# Side-chain swaps in a minibinder against a SnoaL-like polyketide cyclase

The target was a SnoaL-like polyketide cyclase from Haloferacales.

Target sequence: MDESVRTRAEELQREYTETVWNRGEVDGADEHFADDVVVHDVPQTADYEGRDAFKQWVQEIRTAFPDFEVDVEGVVVGDDAIVARWVARGTNEGELSAFGVPPTGESVEWSGVTVYEMEGEEIVEAWWYYDMLGLLTQLGTIPEAPTA

Starting binder sequence: SLADELERIVSDAIRDNGDDPVAVARQLLAGVSEAYAERGLTPEQAREAYAFVADGFRAYVRRLESR

Modelled complex:
């Protein structure tokens, strides 16, 4: 793979992460995601189908953690794929409805990996592999297992 | 054991797909979901199974980064 292509892909990945997740500018997803993207939340066994569903999830996370911040620690660029290894942080000052967690006031840190399937510069599918057990343990809440 | 099966699911996905992380991700999800259904895992076992697979995939990604 051409080094300039790899550098561009990493730049786009870091730009998307900063714009959408760290600044909460969710409409920034329109410049990076296919309209019909599917995101697999693997630990929750949940799929977010379409950009609107993805944006809603970002908003839910940022509601639960108004100071949410994710740091992309490593990026691997492959053929039609980008893999990002990351650490997220936040203070649980709002409700995290997906896990049934009230505002606990806890400051938490959790890590994960996201695989993005690319068509050109557009994300068409993604998989989130993250430490949900560690997150929920820090919040003092252990939800029921994901619905099959 | 479940731990042995989960370790095999991770190693098989990596062996079968090499340096293709999308293919690895797809096979991991399919493998752990199938194990969940076949074994009738308790809610706690399911959480642990998905966490185990996520840890294995993170290790795989770190190895890709070192190349």
């Amino acid at each position: 793979m051409d080094e300039s292509v790899r550098t561009r892909a990493e730049e786009l990945q870091r730009e998307y992460t900063e714009t959408v997740w760290n600044r909460g500018e969710v409409d920034g997803a329109d410049e990076h995601f296919a309209d019909d993207v599917v995101v697999h939340d693997v630990p929750q066994t949940a799929d977010y189908e379409g950009r609107d569903a993805f944006k809603q999830w970002v908003q839910e996370i940022r509601t639960a953690f108004p100071d949410f911040e994710v740091d992309v620690e490593g990026v691997v660029v492959g053929d039609d794929a980008i893999v990002a290894r990351w650490v997220a942080r936040g203070t649980n000052e709002g409700e995290l409805s997906a896990f049934g967690v009230p505002p606990t006031g806890e400051s938490v840190e959790w890590s994960g990996v996201t695989v993005y399937e690319m068509e050109g510069e557009e994300i068409v599918e993604a998989w989130w592999y993250y430490d949900m057990l560690g997150l929920l343990t820090q919040l003092g809440t252990i939800p029921e297992a994901p619905t099959a | 054991s479940l731990a042995d099966e989960l370790e095999r699911i991770v190693s098989d996905a990596i062996r079968d797909n090499g340096d293709d992380p999308v293919a690895v991700a797809r096979q991991l999800l399919a493998g752990v979901s199938e194990a969940y259904a076949e074994r009738g895992l308790t809610p706690e076992q399911a959480r642990e199974a998905y966490a185990f697979v996520a840890d294995g995939f993170r290790a795989y990604v770190r190895r890709l980064e070192s190349r």

All structures and effects described here were computed, and none was measured in an experiment.

## Arginines facing the target's strands

The first variant, R26M/P43M, was computed to be strongly unfavorable relative to the starting design. Binder R26, on helix 2, had formed salt bridges with target E117 and E125 and rested against W127, whereas binder P43, on helix 3, had no consistent partner. Methionine cannot pair with those acids, a plausible cause, but the variant could not be placed reliably on the target and the swaps were not separated.

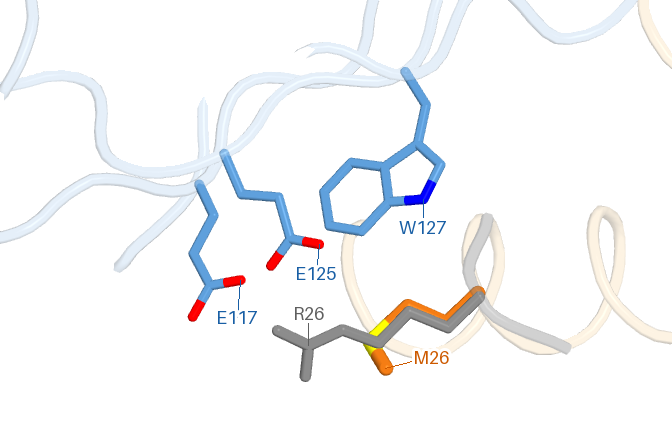
R26M beside target E117, E125 and W127, with the old side chain in gray, the new one in orange and target residues in blue. Here and below, any dashes link polar atoms that lie close in one sampled model; the text counts only contacts that most of the models share.

P43F/R58V was less likely to bind, by the model. Binder R58 had reached from helix 3 to target G112 and V113, which a short valine may be unable to do. Again no dependable binding mode emerged, leaving the cause uncertain, and the starting design remained the parent.

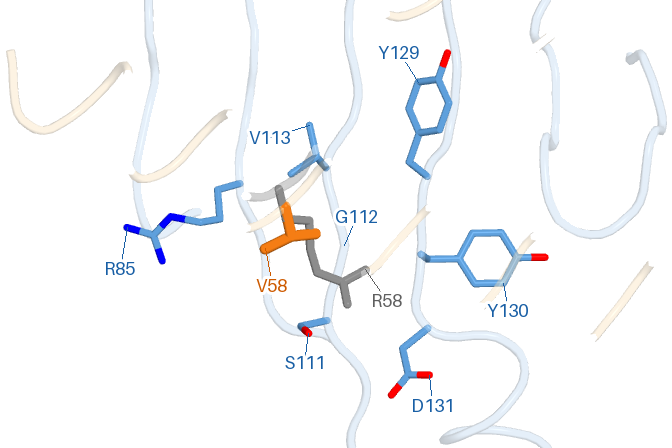
R58V near target R85, S111, G112 and V113.

## Around target V42 and P43

With Y50H the modelled interface improved, and this variant became the parent. The helix 3 tyrosine had lain against target V42, P43 and T45; histidine gave up T45 but added a hydrogen bond to the V42 backbone. Elsewhere, binder L29 gained a backbone hydrogen bond with target Y129, and binder R58 gained a salt bridge to target E73 while nearing the like-charged R85. The smaller polar ring may have let the binder seat better.

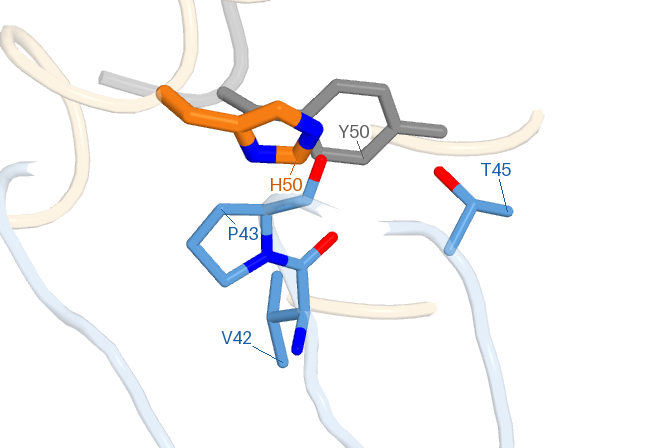
Y50H with target V42, P43 and T45.

Predicted affinity fell with L29I. The helix 2 leucine had touched target H40, V42 and W127; isoleucine kept the latter two but lost H40 and the backbone hydrogen bond with Y129. Its branching close to the backbone may have fitted less well here, and the swap was dropped.

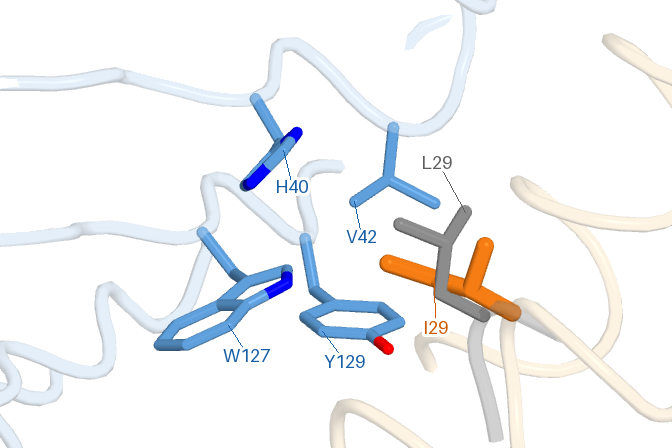
L29I with target H40, V42, W127 and Y129.

## The surface from Y129 to P143

R47L/A54Q was computed to be strongly favorable and was carried forward. Binder R47 had contacted target M132, L133 and P143, and leucine extended this set to L136 and I142. Glutamine at binder position 54 kept alanine's contacts with target Y129 and Y130 and also reached D131, although binder H50 lost its hydrogen bond to V42. A nonpolar patch probably suits leucine better than a charged arginine, but the gain belongs to the two helix 3 swaps together.

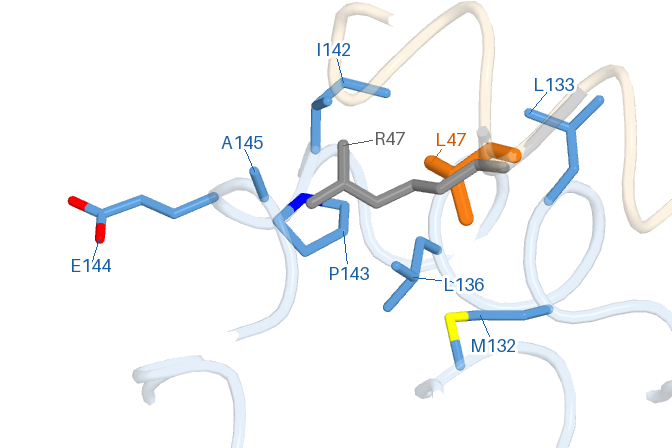
R47L among target M132, L133, L136, I142 and P143.

## The strand surface around V115, W127 and Y129

V22L was predicted to be harmful. On helix 2, leucine met the same target residues as valine, namely A81, E117 and W127, so the contacts did not explain the decline.

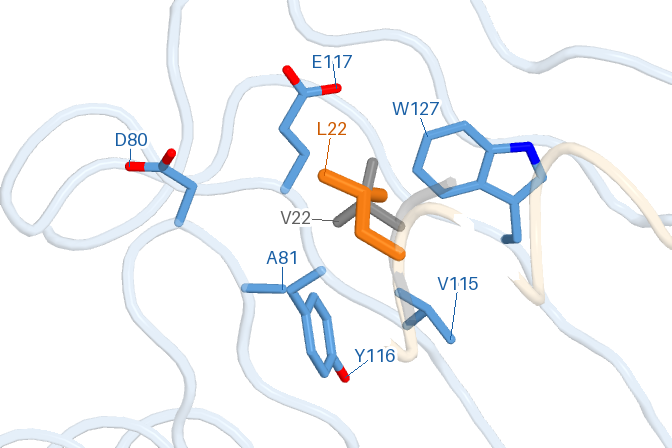
V22L near target A81, E117 and W127.

When L29I was repeated on the current parent, the modelled interface deteriorated. Isoleucine lay against target V42, W127 and Y129, but once more the H40 contact and the backbone hydrogen bond with Y129 disappeared. Binder V22, A25 and Q54 also lost contacts, suggesting that the disturbance spread.

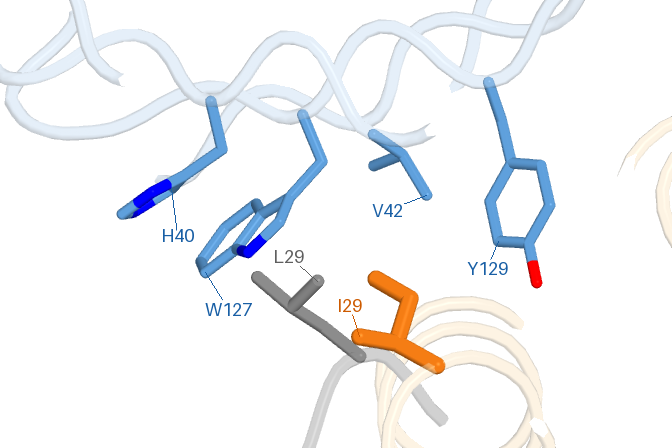
L29I beside target H40, V42, W127 and Y129.

E44P/F57Y was far less likely to bind, by the model. Binder position 44 only grazed target I142 before and after. Binder F57 had sat on target V113, V115 and Y129, and tyrosine retained only the valines. A hydroxyl on this nonpolar surface could be costly, as could a second proline directly after binder P43 in helix 3; their effects could not be told apart.

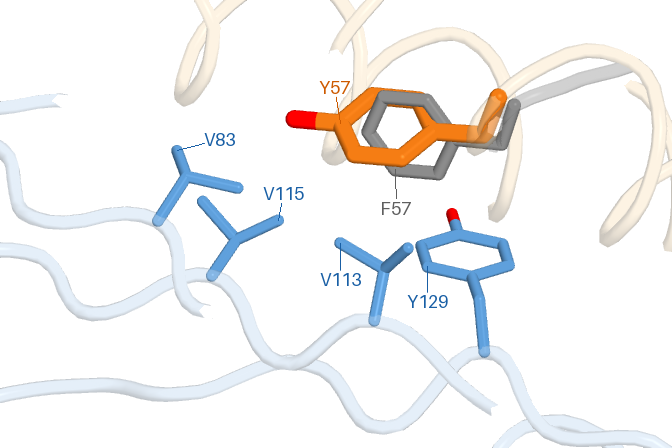
F57Y with target V83, V113, V115 and Y129.

Predicted affinity rose with A25L/Y36K, which became the parent. Binder A25 had touched target V115 and W127 and made a backbone hydrogen bond with Y129; leucine lacked that bond but lay against all three. Further along helix 2, K36 merely brushed target T45, where tyrosine had no lasting contact. Binder H50 gained a hydrogen bond to target Y129, while binder V22 and L28 lost contacts. Fuller coverage of the hydrophobic surface by L25 is the likelier explanation, though that swap was never tested alone.

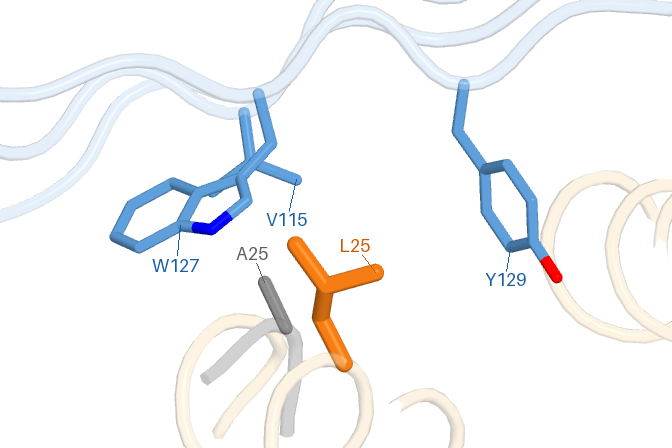
A25L with target V115, W127 and Y129.

L29I/E48Q was predicted to be harmless but offered no gain, so the parent stood. Binder position 29 kept target V42 and exchanged Y129 for W127, while position 48 touched target L133 with or without its charge. In this parent L29 already lacked the H40 contact and the backbone hydrogen bond, perhaps leaving isoleucine less to lose.

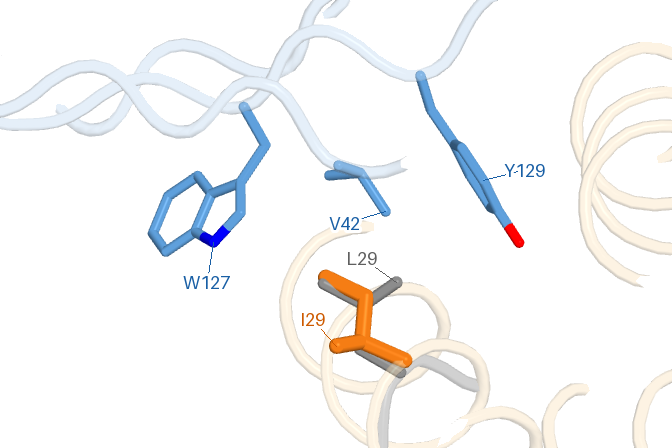
L29I with target V42, W127 and Y129.

## From S111 and Y129 to the interface edges

V53W/Q54L was computed to be unfavorable. Binder V53 had rested on target Y129, which the bulkier tryptophan hardly met. Leucine at 54 contacted target G112, Y129, Y130 and D131 but could not make the hydrogen bond that glutamine formed with the S111 backbone in this parent. Binder L29 and R58 also lost contacts, consistent with a poorer overall fit.

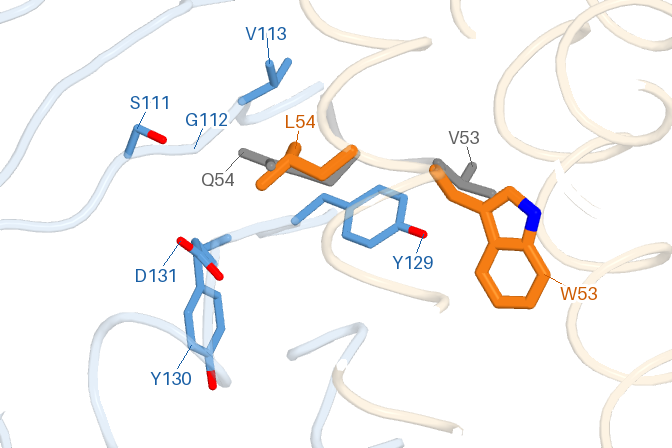
V53W and Q54L near target S111, G112, Y129, Y130 and D131.

The modelled interface deteriorated sharply with L25M/L47P. Methionine at binder position 25 kept target W127 and Y129 but lost V115, and proline at 47 kept M132 and L133 but lost P143. Both hydrophobic patches were thus less covered, and proline, lacking a backbone amide hydrogen, may also have distorted helix 3.

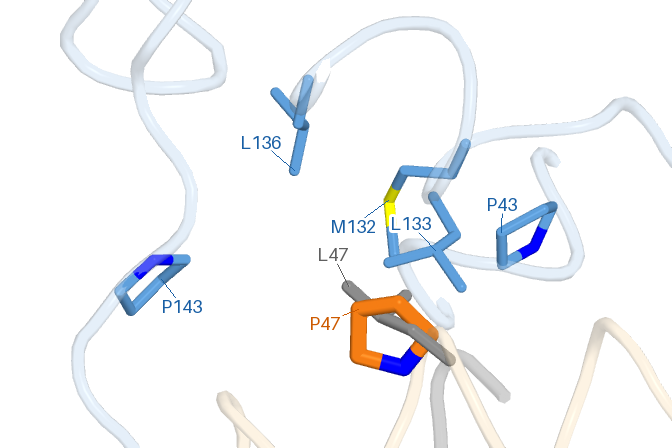
L47P with target M132, L133, L136 and P143.

K36Q/Q54L left predicted affinity essentially unchanged. Binder position 36 lost its marginal contact with target T45, and L54 again traded the S111 hydrogen bond for contacts with target G112 and D131. That bond therefore appeared dispensable, which points toward tryptophan as the liability in V53W/Q54L.

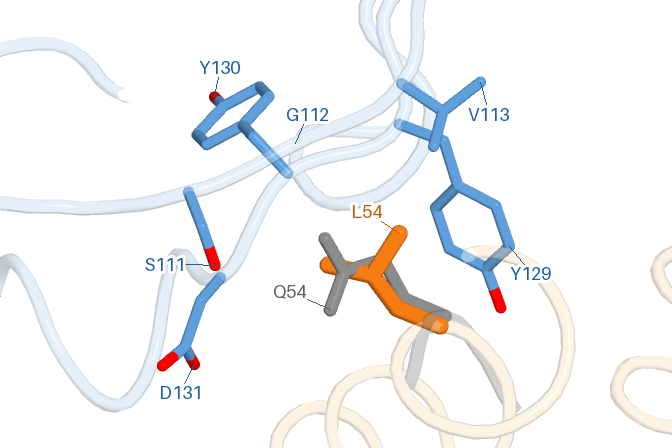
Q54L near target S111, G112, Y129, Y130 and D131.

E44L was computed to be neutral. The binder's glutamate had only skimmed target I142 and P143, and leucine likewise skimmed L133 and I142. This position probably lies too far from the patch for added hydrophobicity to matter.

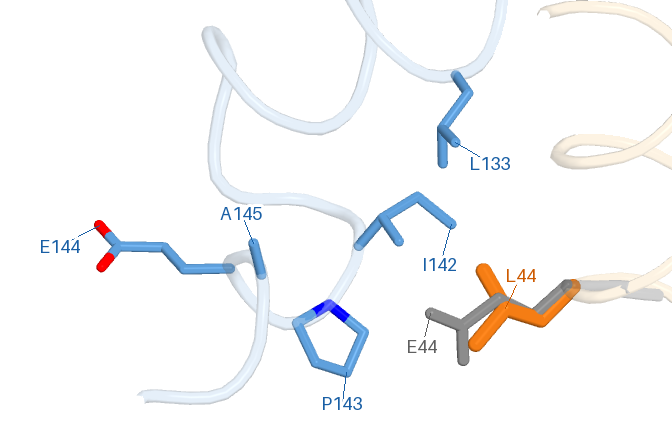
E44L near target L133, I142 and P143.

Predicted affinity fell steeply with V32G/L47I. Glycine removed the binder's light contact with target Y129 from position 32, and isoleucine at 47 held target M132 and L133 but not P143. Binder L29 also lost target V42. Glycine may have loosened helix 2, and isoleucine may have matched the patch poorly, but neither was examined alone.

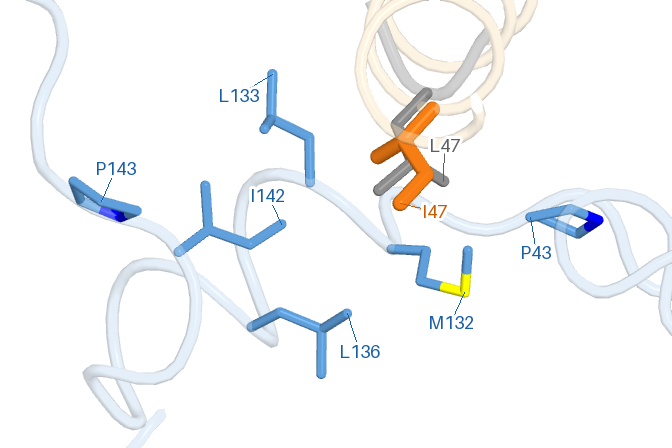
L47I among target M132, L133, L136, I142 and P143.

L29I/K36R was about as likely to bind as the parent, by the model. Binder I29 kept target V42 but not Y129, and arginine at 36 brushed T45 as lysine had. As in L29I/E48Q, binder Q54 gained a hydrogen bond to the target Y129 backbone, which may have compensated.

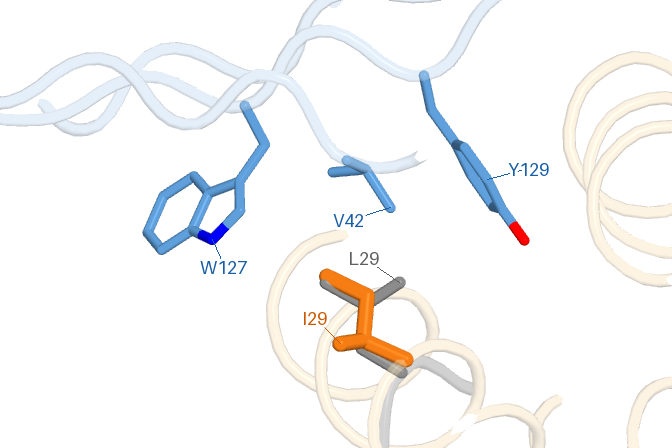
L29I beside target V42, W127 and Y129.

K36R alone was predicted to be harmless, without benefit, and was not kept. Either basic side chain made only glancing contact with target T45, as expected at a peripheral position. A new contact between binder P43 and target P146 made no evident difference.

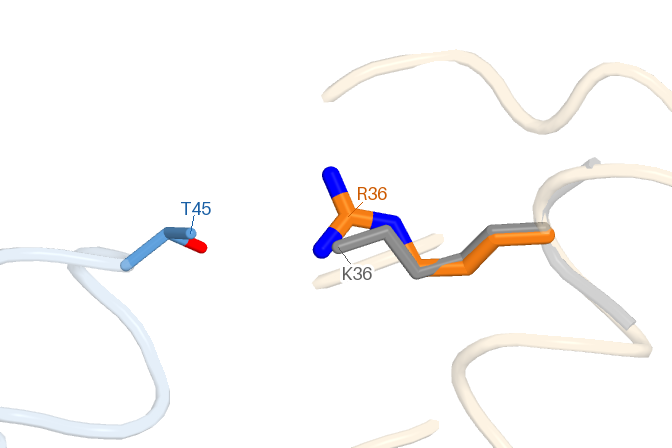
K36R with target T45.

## The whole interface

The best design carried A25L/Y36K/R47L/Y50H/A54Q and was, by the model, far more likely to bind than the starting design, with a confidently predicted interface.

Final binder sequence: SLADELERIVSDAIRDNGDDPVAVLRQLLAGVSEAKAERGLTPEQALEAHAFVQDGFRAYVRRLESR

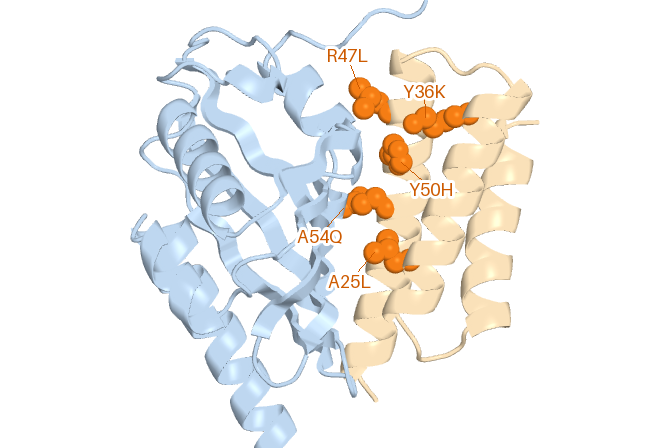
The final complex, with the target in pale blue, the binder in pale orange and side chains differing from the start as orange spheres.

The predictions favor hydrophobic coverage of two target surfaces. On the strands, binder L25 and F57 together cover V113, V115, W127 and Y129, supported by L29 and a compact V53. On the patch formed by M132, L133 and P143, leucine is favored at binder position 47. Both L25 and L47 arrived with a second swap, so their individual roles are inferred.

Around these surfaces, the predictions favor histidine over tyrosine at binder position 50, near target P43 and Y129, and accept glutamine or leucine at 54. The best design also pairs charges: binder R26 with target E117 and E125, R58 with E73, and E65, which was never varied, with R85. Binder positions 36, 44 and 48 appear tolerant of some substitution.

The predictions argue against leucine at 22 and show no advantage for isoleucine at 29. On the less direct evidence of paired swaps, they also disfavor removing R26 or R58, replacing binder P43, placing proline at 44 or 47 or glycine at 32, and using methionine at 25, isoleucine at 47, tryptophan at 53 or tyrosine at 57.